Target, an HTH deoR-type domain-containing protein from Enterobacterales: MGLQAEKLAERLCQCVILLCQDHTLTTAVLCARFGISERTAQRDLSRLARITEQNRPGHYRLSPLLRQTFR

Starting design, an antibody Fv: VH: EVQLVESGGGLVQPGGSLRLSCAASGYSLDDHAQHWVRQAPGKGLEWVGMINVRYDGLRFNPNFKDRFTISADTSKNTAYLQMNSLRAEDTAVYYCATESNGIFALSYWGQGTLVTVSS VL: DIQMTQSPSSLSASVGDRVTITCKSSQSLYSSVLGKNLLAWYQQKPGKAPKLLIYWASTLQSGVPSRFSGSGSGTDFTLTISSLQPEDFATYYCQQSYNGLWTFGQGTKVEIK

Folding the sequences together gives this model.
Amino acid sequence: MGLQAEKLAERLCQCVILLCQDHTLTTAVLCARFGISERTAQRDLSRLARITEQNRPGHYRLSPLLRQTFR
Amino acid sequence: EVQLVESGGGLVQPGGSLRLSCAASGYSLDDHAQHWVRQAPGKGLEWVGMINVRYDGLRFNPNFKDRFTISADTSKNTAYLQMNSLRAEDTAVYYCATESNGIFALSYWGQGTLVTVSS
Amino acid sequence: DIQMTQSPSSLSASVGDRVTITCKSSQSLYSSVLGKNLLAWYQQKPGKAPKLLIYWASTLQSGVPSRFSGSGSGTDFTLTISSLQPEDFATYYCQQSYNGLWTFGQGTKVEIK
Repeated sequence: MGLQAEKLAERLCQCVILLCQDHTLTTAVLCARFGISERTAQRDLSRLARITEQNRPGHYRLSPLLRQTFR
Repeated sequence: EVQLVESGGGLVQPGGSLRLSCAASGYSLDDHAQHWVRQAPGKGLEWVGMINVRYDGLRFNPNFKDRFTISADTSKNTAYLQMNSLRAEDTAVYYCATESNGIFALSYWGQGTLVTVSS
Repeated sequence: DIQMTQSPSSLSASVGDRVTITCKSSQSLYSSVLGKNLLAWYQQKPGKAPKLLIYWASTLQSGVPSRFSGSGSGTDFTLTISSLQPEDFATYYCQQSYNGLWTFGQGTKVEIK
């Protein structure tokens, strides 16, 4: 496992925690939180597509079923 | 006790290079983002860039994009600013500063190191 | 790419005066994740490093006197010193951190009359 993959895992774990705390994520939030580029932030959010929905363009929150489970 | 000590400043000719160091103590660089901020004589604060080791974060003020790089050596708890192709307008005091606990503000600052770019 | 504009650039005031400094951003600094505006205020005295006063627009940093307060939201922010003290003569900077590209306002110098 490369060093880059390890850092990606750290970011994705934090994103999942934030989503489970009922926060909405955007590329701006990820850039601010992690110091990553907009392109990297978009790739991170795309990797979370299976557990998220966009309630507005570019605004990612935990999917409705999962939100009910963690509320 | 959190402390940040910058070093490596000095006089350098235009076109030259210089590496600044920021030795941190009282916390681990793995836990907090490190920033560089500069201030030209008589001028305001200008953000240079940052590194976040835990998250592989690295960002720069676009004005410095291709001339400056930032790195860290976590075994020495030290961050670095590599400055290349230096110009007279890069003359400034260079501060390192730490963003603690994701507050999105610079809570601890070093005392700065002066870089003078002059022939 | 967020521009920060402070006003005034300088001011003269007497000890005991109420002082206000404004900071305007070219776009909203509100973070929906934190429920906070990502705006900070710093004080800098000559020959010294800046000192954090306020973060999240209105949260006072530990050890900062309560005469300092921050207010505002979105694009318009204010730093207030309720009763100016001799040690408050300094330059004040606002700073945004909304999108990972940090910028400072140009500064406001507060001088004694």

Heavy-chain residues carry the prefix H:, light-chain residues L:, and target residues none. Numbering is sequential along each chain. All structures and binding outcomes here were predicted by computation, and none has been measured.

The starting design sat on the target mainly through CDR-H2. Against one helix, H:Tyr55 packed on Glu10, Arg11 and Gln14, made a backbone hydrogen bond to Arg11, and also reached Phe34. H:Arg54 formed a salt bridge with Glu10, while Lys7 met H:Asp56 and shared a backbone hydrogen bond with H:Val53. At a nearby target loop, H:Met50 rested on Gly35 and H:Leu58 paired with its backbone. H:Arg59 lay along Gly35, Ile36 and Ser37, with a hydrogen bond to the Ile36 backbone and a salt bridge to Glu38.

From CDR-H3, H:Phe104 covered the helical residues Ala32 and Arg33. From CDR-L1, L:Val33 nestled against Leu18, His23 and Val29, with a backbone hydrogen bond to His23.

## Trial 1: H:Ile103Thr

With H:Ile103Thr, predicted binding stayed about where it was. Neither isoleucine nor the smaller, polar threonine made steady target contact from this CDR-H3 position. The salt bridge between H:Arg54 and Glu10 dropped out without evident cost. The starting design was retained.

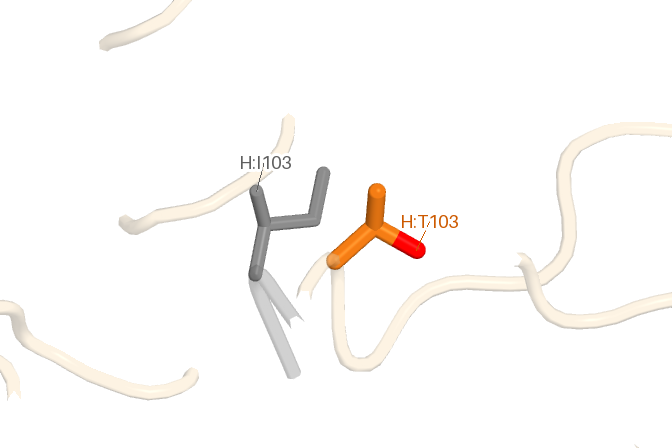
H:Ile103Thr, with the old side chain in gray and the new one in orange; target residues, blue in these close-ups, are too distant to appear. Only one of the repeated predictions is pictured each time, with dashes for its possible hydrogen bonds; the text goes by what most predictions agree on, which may be fewer bonds.

## Trial 2: H:Ser100Lys

H:Ser100Lys improved predicted binding. Neither the serine nor the long, positively charged lysine touched the target steadily, so the contacts did not explain the gain. An indirect effect on the shape of CDR-H3 was one possibility. This variant became the best design so far.

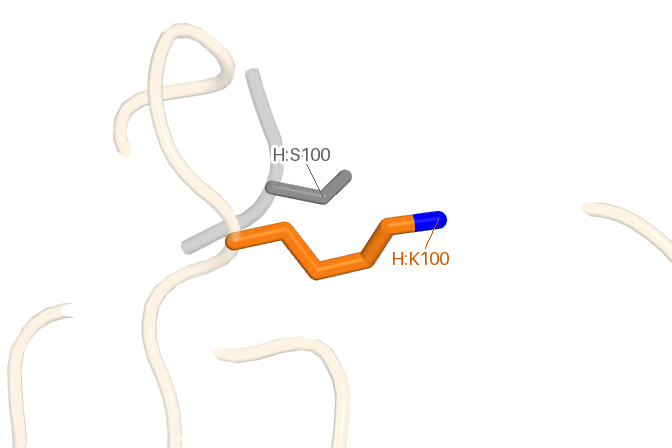
H:Ser100Lys, with no target residue near enough to draw.

## Trial 3: H:Asp30Ser

H:Asp30Ser was computed to be roughly affinity-preserving. This CDR-H1 position had no lasting target contact before or after, which probably explains why removing its negative charge mattered little. The substitution was not kept.

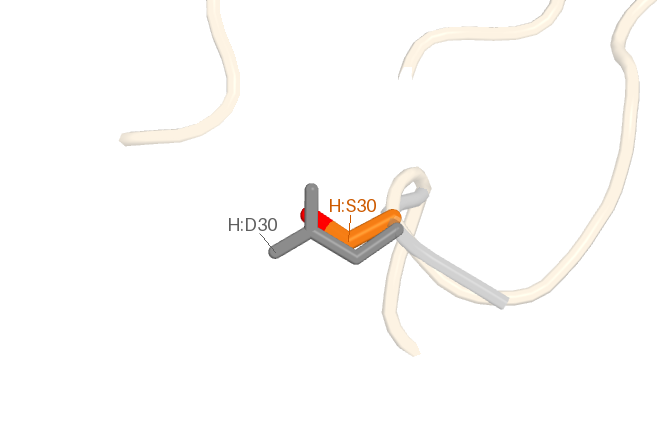
H:Asp30Ser, with no target residue in range.

## Trial 4: H:Arg54Phe

Judged against the best design so far, the H:Arg54Phe variant's predicted hold on the target was far looser. The arginine had by now only been grazing Lys7 and Glu10, yet with phenylalanine the complex could not be modelled reliably. A ring with neither charge nor hydrogen-bonding groups may have been a poor neighbor for these charged residues. Arginine stayed.

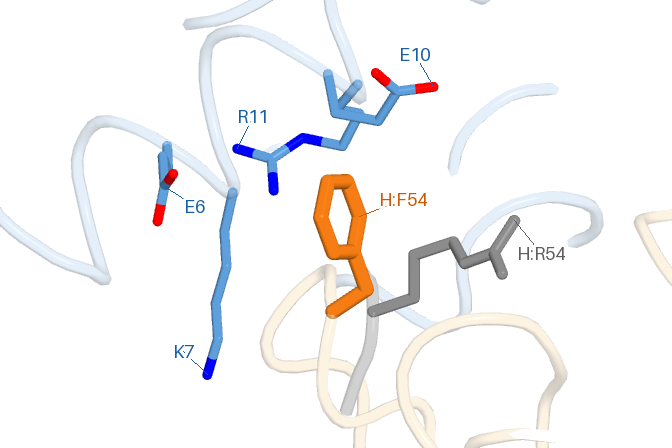
H:Arg54Phe beside the target's Glu6, Lys7, Glu10 and Arg11.

## Trial 5: L:Asn99Asp

The modelled interaction with the target suffered with L:Asn99Asp. The CDR-L3 asparagine had brushed Ala28, Cys31 and Ala32, whereas aspartate brushed only Ala32. Elsewhere, H:Arg54 gained packing on Glu10 and H:Arg59 lost its packing on Ile36. Since the two side chains are similar in size, the likely problem was a charge placed beside a largely nonpolar patch. The variant was dropped.

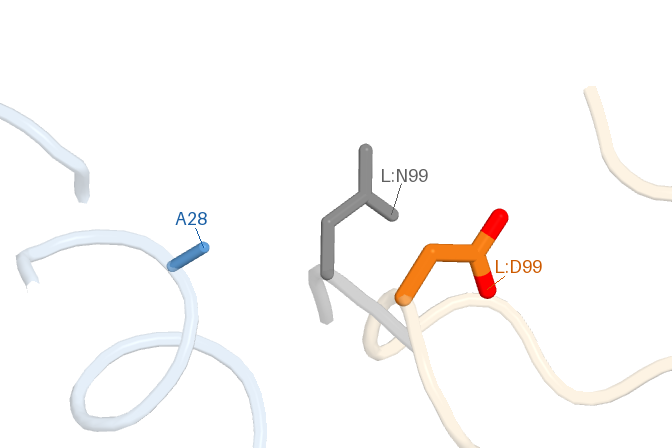
L:Asn99Asp near the target's Ala28.

## Trial 6: H:Met50Phe + H:Tyr55Asp + L:Val33Gly + L:Tyr98Phe

The H:Met50Phe + H:Tyr55Asp + L:Val33Gly + L:Tyr98Phe variant was predicted to be a far weaker binder than the best design so far. No dependable bound arrangement emerged.

Aspartate removed the ring that had spanned Glu10, Arg11, Gln14 and Phe34, and glycine removed the side chain that had met Leu18, His23 and Val29. A rigid ring also replaced the flexible methionine on Gly35, and L:Tyr98, lightly touching Ala28 and Ala32, lost its hydroxyl. The missing packing at H:55 and L:33 seemed the likeliest cause, but no substitution was tested alone. None was kept.

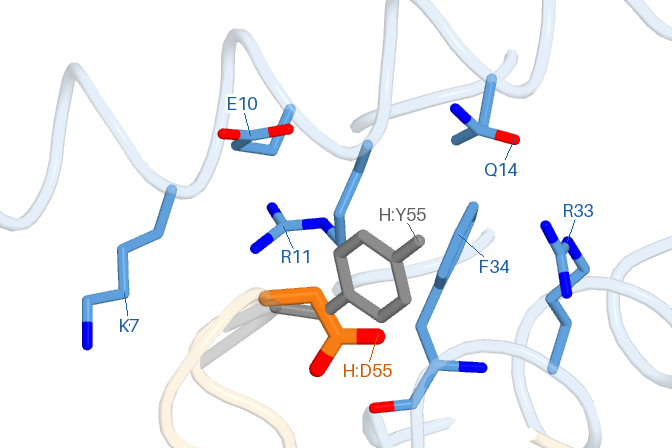
H:Tyr55Asp, with the variant laid onto the earlier design's pose, amid the target's Lys7, Glu10, Arg11, Gln14, Arg33 and Phe34.

## Trial 7: L:Ser32Gly

Predicted binding held roughly steady with L:Ser32Gly. Serine and glycine both just skimmed His23 from CDR-L1, suggesting that the serine hydroxyl had contributed little. The best design so far was unchanged.

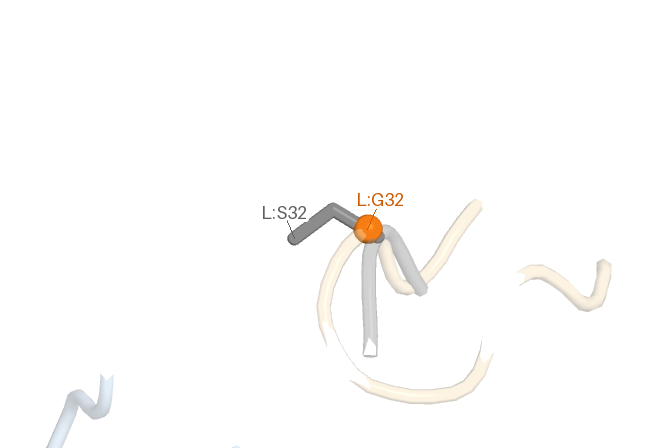
L:Ser32Gly, with no target residue close enough to show.

## Trial 8: L:Gly100Tyr

L:Gly100Tyr greatly weakened predicted binding. The CDR-L3 glycine had sat just within reach of Cys31 and Ala32, and with tyrosine the antibody could not be placed on the target with confidence. There may have been no room for a ring against this helix, or the loop may have needed glycine's backbone flexibility. Glycine was retained.

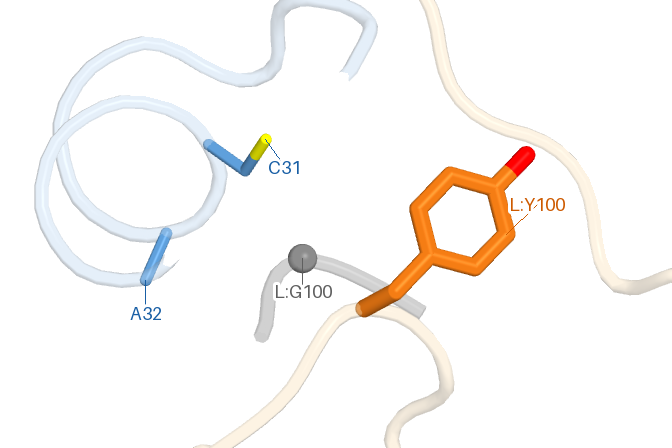
L:Gly100Tyr next to the target's Cys31 and Ala32.

## Trial 9: H:Gly102Leu

H:Gly102Leu came out as affinity-lowering in the prediction. Glycine had made no steady contact from CDR-H3, while leucine packed on Arg33. At the same time, L:Val33 lost its packing on Leu18. In this setting, the new contact may have come at the expense of the fit elsewhere. The variant was set aside.

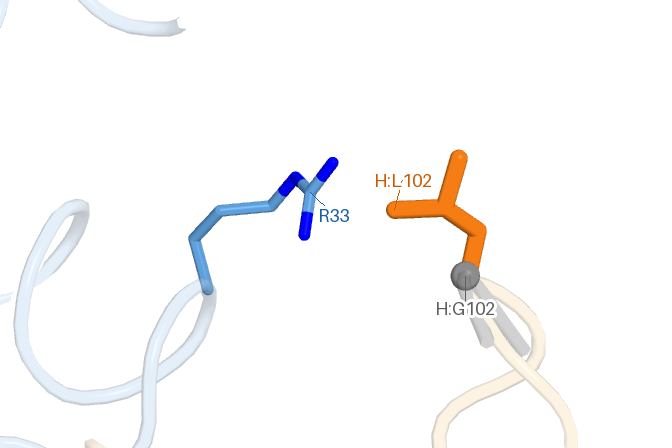
H:Gly102Leu with the target's Arg33.

## Trial 10: H:Asp56Glu + H:Leu58Gly + H:Phe104Tyr + L:Asn99Arg

With H:Asp56Glu + H:Leu58Gly + H:Phe104Tyr + L:Asn99Arg, the computed hold on the target was much looser than that of the best design so far. The position of the antibody became too uncertain to read new contacts.

The substitutions lengthened the acid against Lys7, made the backbone paired with Gly35 more flexible, added a hydroxyl to the ring on Ala32 and Arg33, and put a large positive side chain by Ala28, Cys31 and Ala32. Their effects could not be separated here, and the combination was discarded.

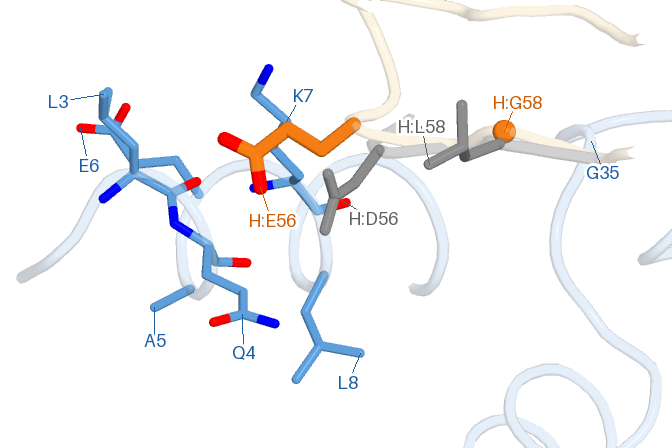
H:Asp56Glu + H:Leu58Gly, with the variant laid onto the earlier design's pose, near the target's Leu3 through Leu8 and Gly35.

## Trial 11: H:Phe104Tyr

The predicted interaction benefited from H:Phe104Tyr alone. Tyrosine packed on Ala32 and Arg33 just as phenylalanine had. Its hydroxyl may have suited the polar surroundings of the arginine, although no new hydrogen bond appeared to account for the gain. The result suggested that the loss in trial 10 involved the other substitutions. This variant became the best design so far.

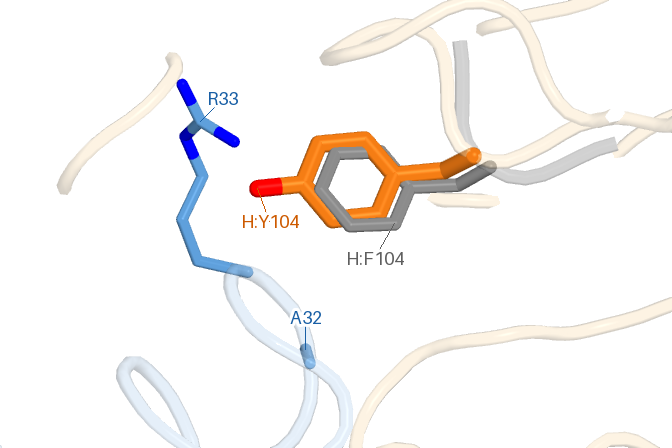
H:Phe104Tyr against the target's Ala32 and Arg33.

## Trial 12: L:Leu34Glu

Set against the best design so far, the L:Leu34Glu variant was modelled as a stronger binder. The CDR-L1 leucine had no steady target contact, whereas glutamate formed a salt bridge with Arg33. That arginine now had an aromatic partner from the heavy chain and an acidic one from the light chain. The charge pairing was the probable source of the gain, and the substitution was carried forward.

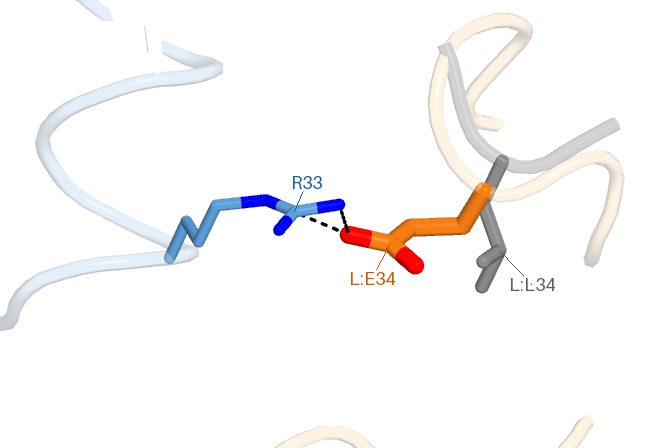
L:Leu34Glu with the target's Arg33.

## Trial 13: H:Ala33Pro

With H:Ala33Pro, expected binding remained much the same. Neither residue engaged the target, and CDR-H1 apparently tolerated proline's constrained backbone. Alanine stayed.

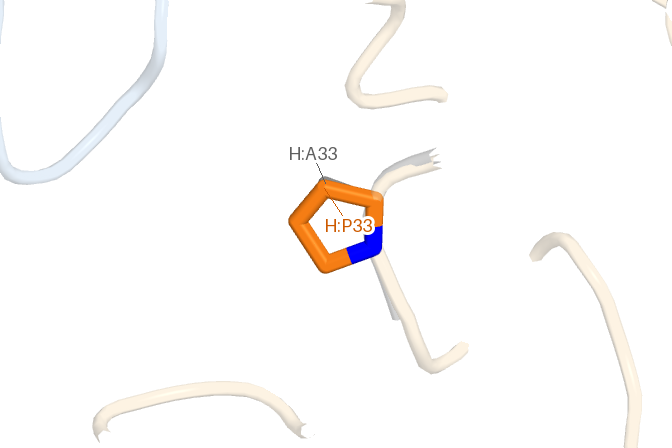
H:Ala33Pro, with no target residue within drawing distance.

## Trial 14: H:Ala33Ser + H:Arg54Tyr + H:Asp56Gly + H:Gly102Ser

H:Ala33Ser + H:Arg54Tyr + H:Asp56Gly + H:Gly102Ser had no appreciable effect on predicted binding. Where arginine had made only glancing contact, H:Tyr54 packed on Glu10 and hydrogen-bonded to it. Glycine at H:56 gave up the aspartate's packing on Lys7 and only brushed Lys7 and Ile36. Both serines, like the residues they replaced, lacked steady target contact, and H:Tyr104 lost its packing on Arg33.

Gains and losses may have cancelled. The contrast with trial 4 suggested that H:54 could accept a ring able to donate a hydrogen bond, though the accompanying substitutions left that uncertain. None was kept.

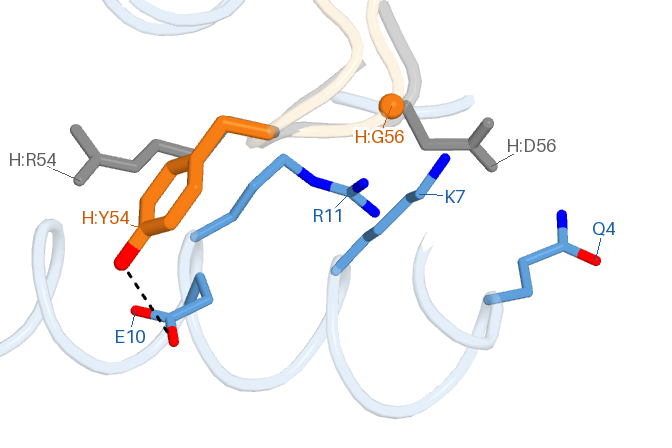
H:Arg54Tyr + H:Asp56Gly beside the target's Gln4, Lys7, Glu10 and Arg11.

## Trial 15: H:Ser107Ala

H:Ser107Ala was predicted to preserve affinity, more or less. Neither side chain reached the target steadily from this CDR-H3 position, so the hydroxyl seemed dispensable. The substitution was not adopted.

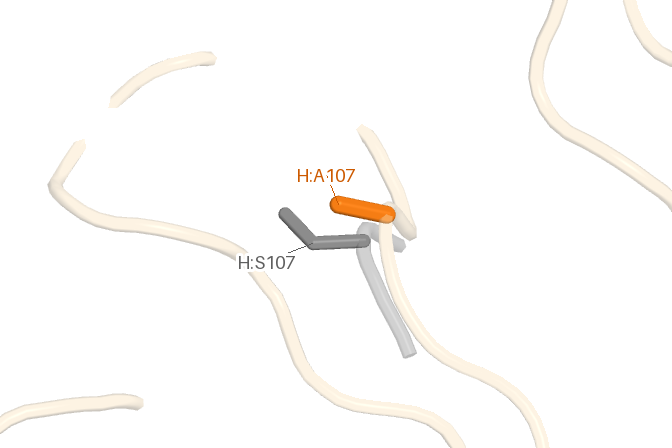
H:Ser107Ala, with no target residue nearby to draw.

## Trial 16: H:His32Glu

The H:His32Glu variant's modelled hold was neither clearly firmer nor looser than that of the best design so far. Like histidine, glutamate found no steady partner on the target. Together with trial 12, this suggested that an added acid helped when it could reach a particular positive residue. Histidine was retained.

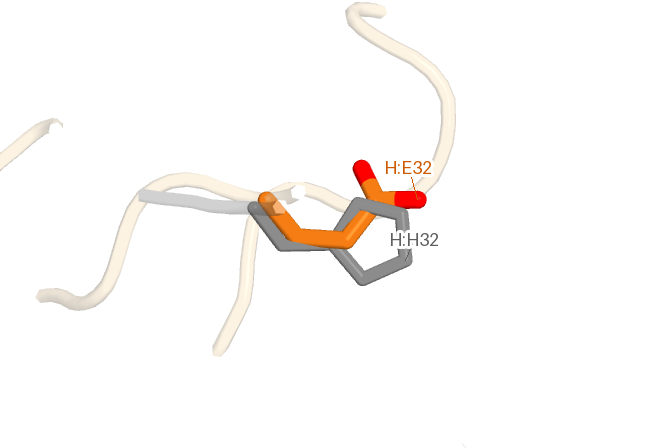
H:His32Glu, with no target residue close enough to appear.

## Trial 17: H:Tyr104Asp

The computed interaction suffered with H:Tyr104Asp. Tyrosine had lain across Ala32 and Arg33, but the short aspartate kept no steady contact with either, despite its charge being opposite to the arginine's. This position appeared to need the reach and broad surface of a ring. Tyrosine stayed.

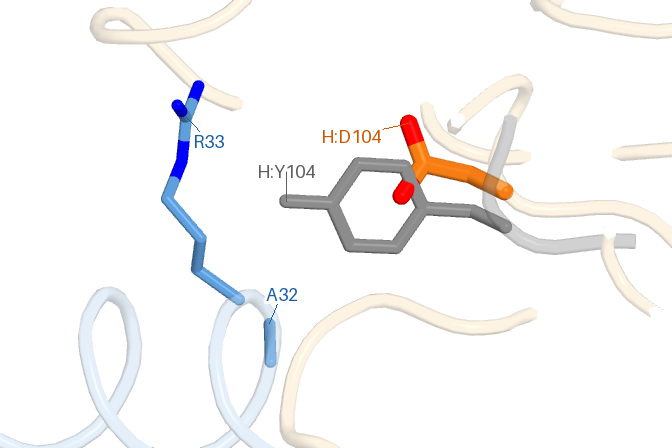
H:Tyr104Asp near the target's Ala32 and Arg33.

## Trial 18: H:Gly102Leu + L:Ser31Asn + L:Ser32Ile + L:Asn37Tyr

The H:Gly102Leu + L:Ser31Asn + L:Ser32Ile + L:Asn37Tyr variant was predicted to be a stronger binder than the best design so far. H:Leu102 again packed on Arg33, while H:Tyr104 lost that contact. L:Ile32 packed on Thr24, where serine had only skimmed His23, and L:Asn31 made light contact with Val29 and Ala32, which serine had lacked. L:37 had no steady target contact as either residue. In CDR-L3, L:Tyr98 gained packing on Ala28.

Broader light-chain packing was a plausible explanation, but no single substitution could be credited. Unlike in trial 9, L:Val33 kept its contact with Leu18, so the leucine's effect may have depended on its surroundings. All four substitutions were kept.

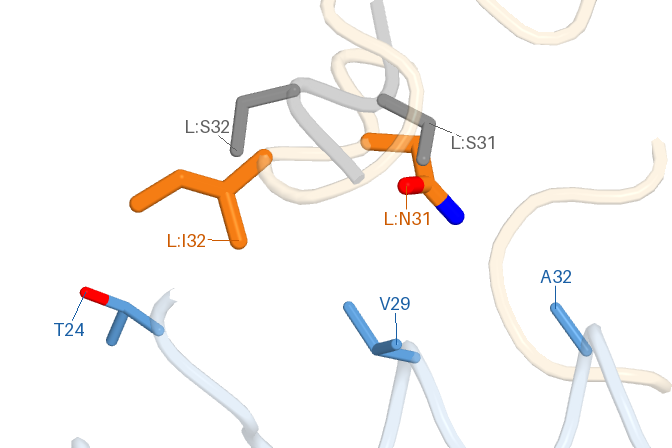
L:Ser32Ile + L:Ser31Asn with the target's Thr24, Val29 and Ala32.

## The final design

The best design overall came from trial 18: VH: EVQLVESGGGLVQPGGSLRLSCAASGYSLDDHAQHWVRQAPGKGLEWVGMINVRYDGLRFNPNFKDRFTISADTSKNTAYLQMNSLRAEDTAVYYCATEKNLIYALSYWGQGTLVTVSS VL: DIQMTQSPSSLSASVGDRVTITCKSSQSLYNIVEGKYLLAWYQQKPGKAPKLLIYWASTLQSGVPSRFSGSGSGTDFTLTISSLQPEDFATYYCQQSYNGLWTFGQGTKVEIK

It carried H:Ser100Lys + H:Gly102Leu + H:Phe104Tyr + L:Ser31Asn + L:Ser32Ile + L:Leu34Glu + L:Asn37Tyr. Its interface was modelled with confidence, and it was predicted to bind far better than the starting design. CDR-H2 was unchanged in sequence and kept most of its contacts, including the salt bridge from H:Arg54 to Glu10, though not the one from H:Arg59 to Glu38.

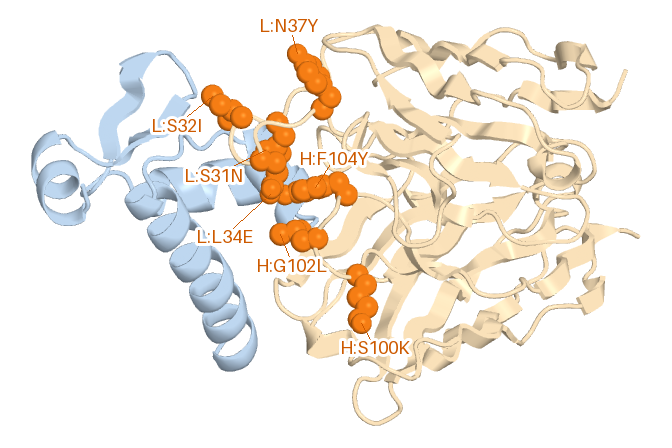
The whole final complex, with the target in pale blue, the binder in pale orange and the side chains that differ from the start as orange spheres.

## What the target wants

The predictions favored an intact CDR-H2, with the H:Tyr55 ring across Glu10, Arg11, Gln14 and Phe34, a hydrogen-bond donor at H:54 facing Glu10, and H:Met50, H:Leu58 and H:Arg59 along the Gly35 loop. Most of this rested on persistent contacts, since only H:54 was varied alone.

Around Ala32 and Arg33, they favored an aromatic residue at H:104, preferably tyrosine, and glutamate at L:34 to pair with the arginine. Lysine at H:100 helped for reasons the contacts did not reveal. Branched nonpolar residues appeared to suit CDR-L1, with L:Val33 on Leu18, His23 and Val29 and L:Ile32 on Thr24, while L:Tyr98 covered Ala28. The isoleucine and H:Leu102 were supported only as part of a combination.

The predictions disfavored bulk at L:100, a negative charge at L:99, phenylalanine at H:54, a short acid at H:104, and a combination that stripped the side-chain packing from H:55 and L:33. The substitutions tried in CDR-H1 and at H:103 and H:107 stayed out of steady contact and left predicted binding about the same.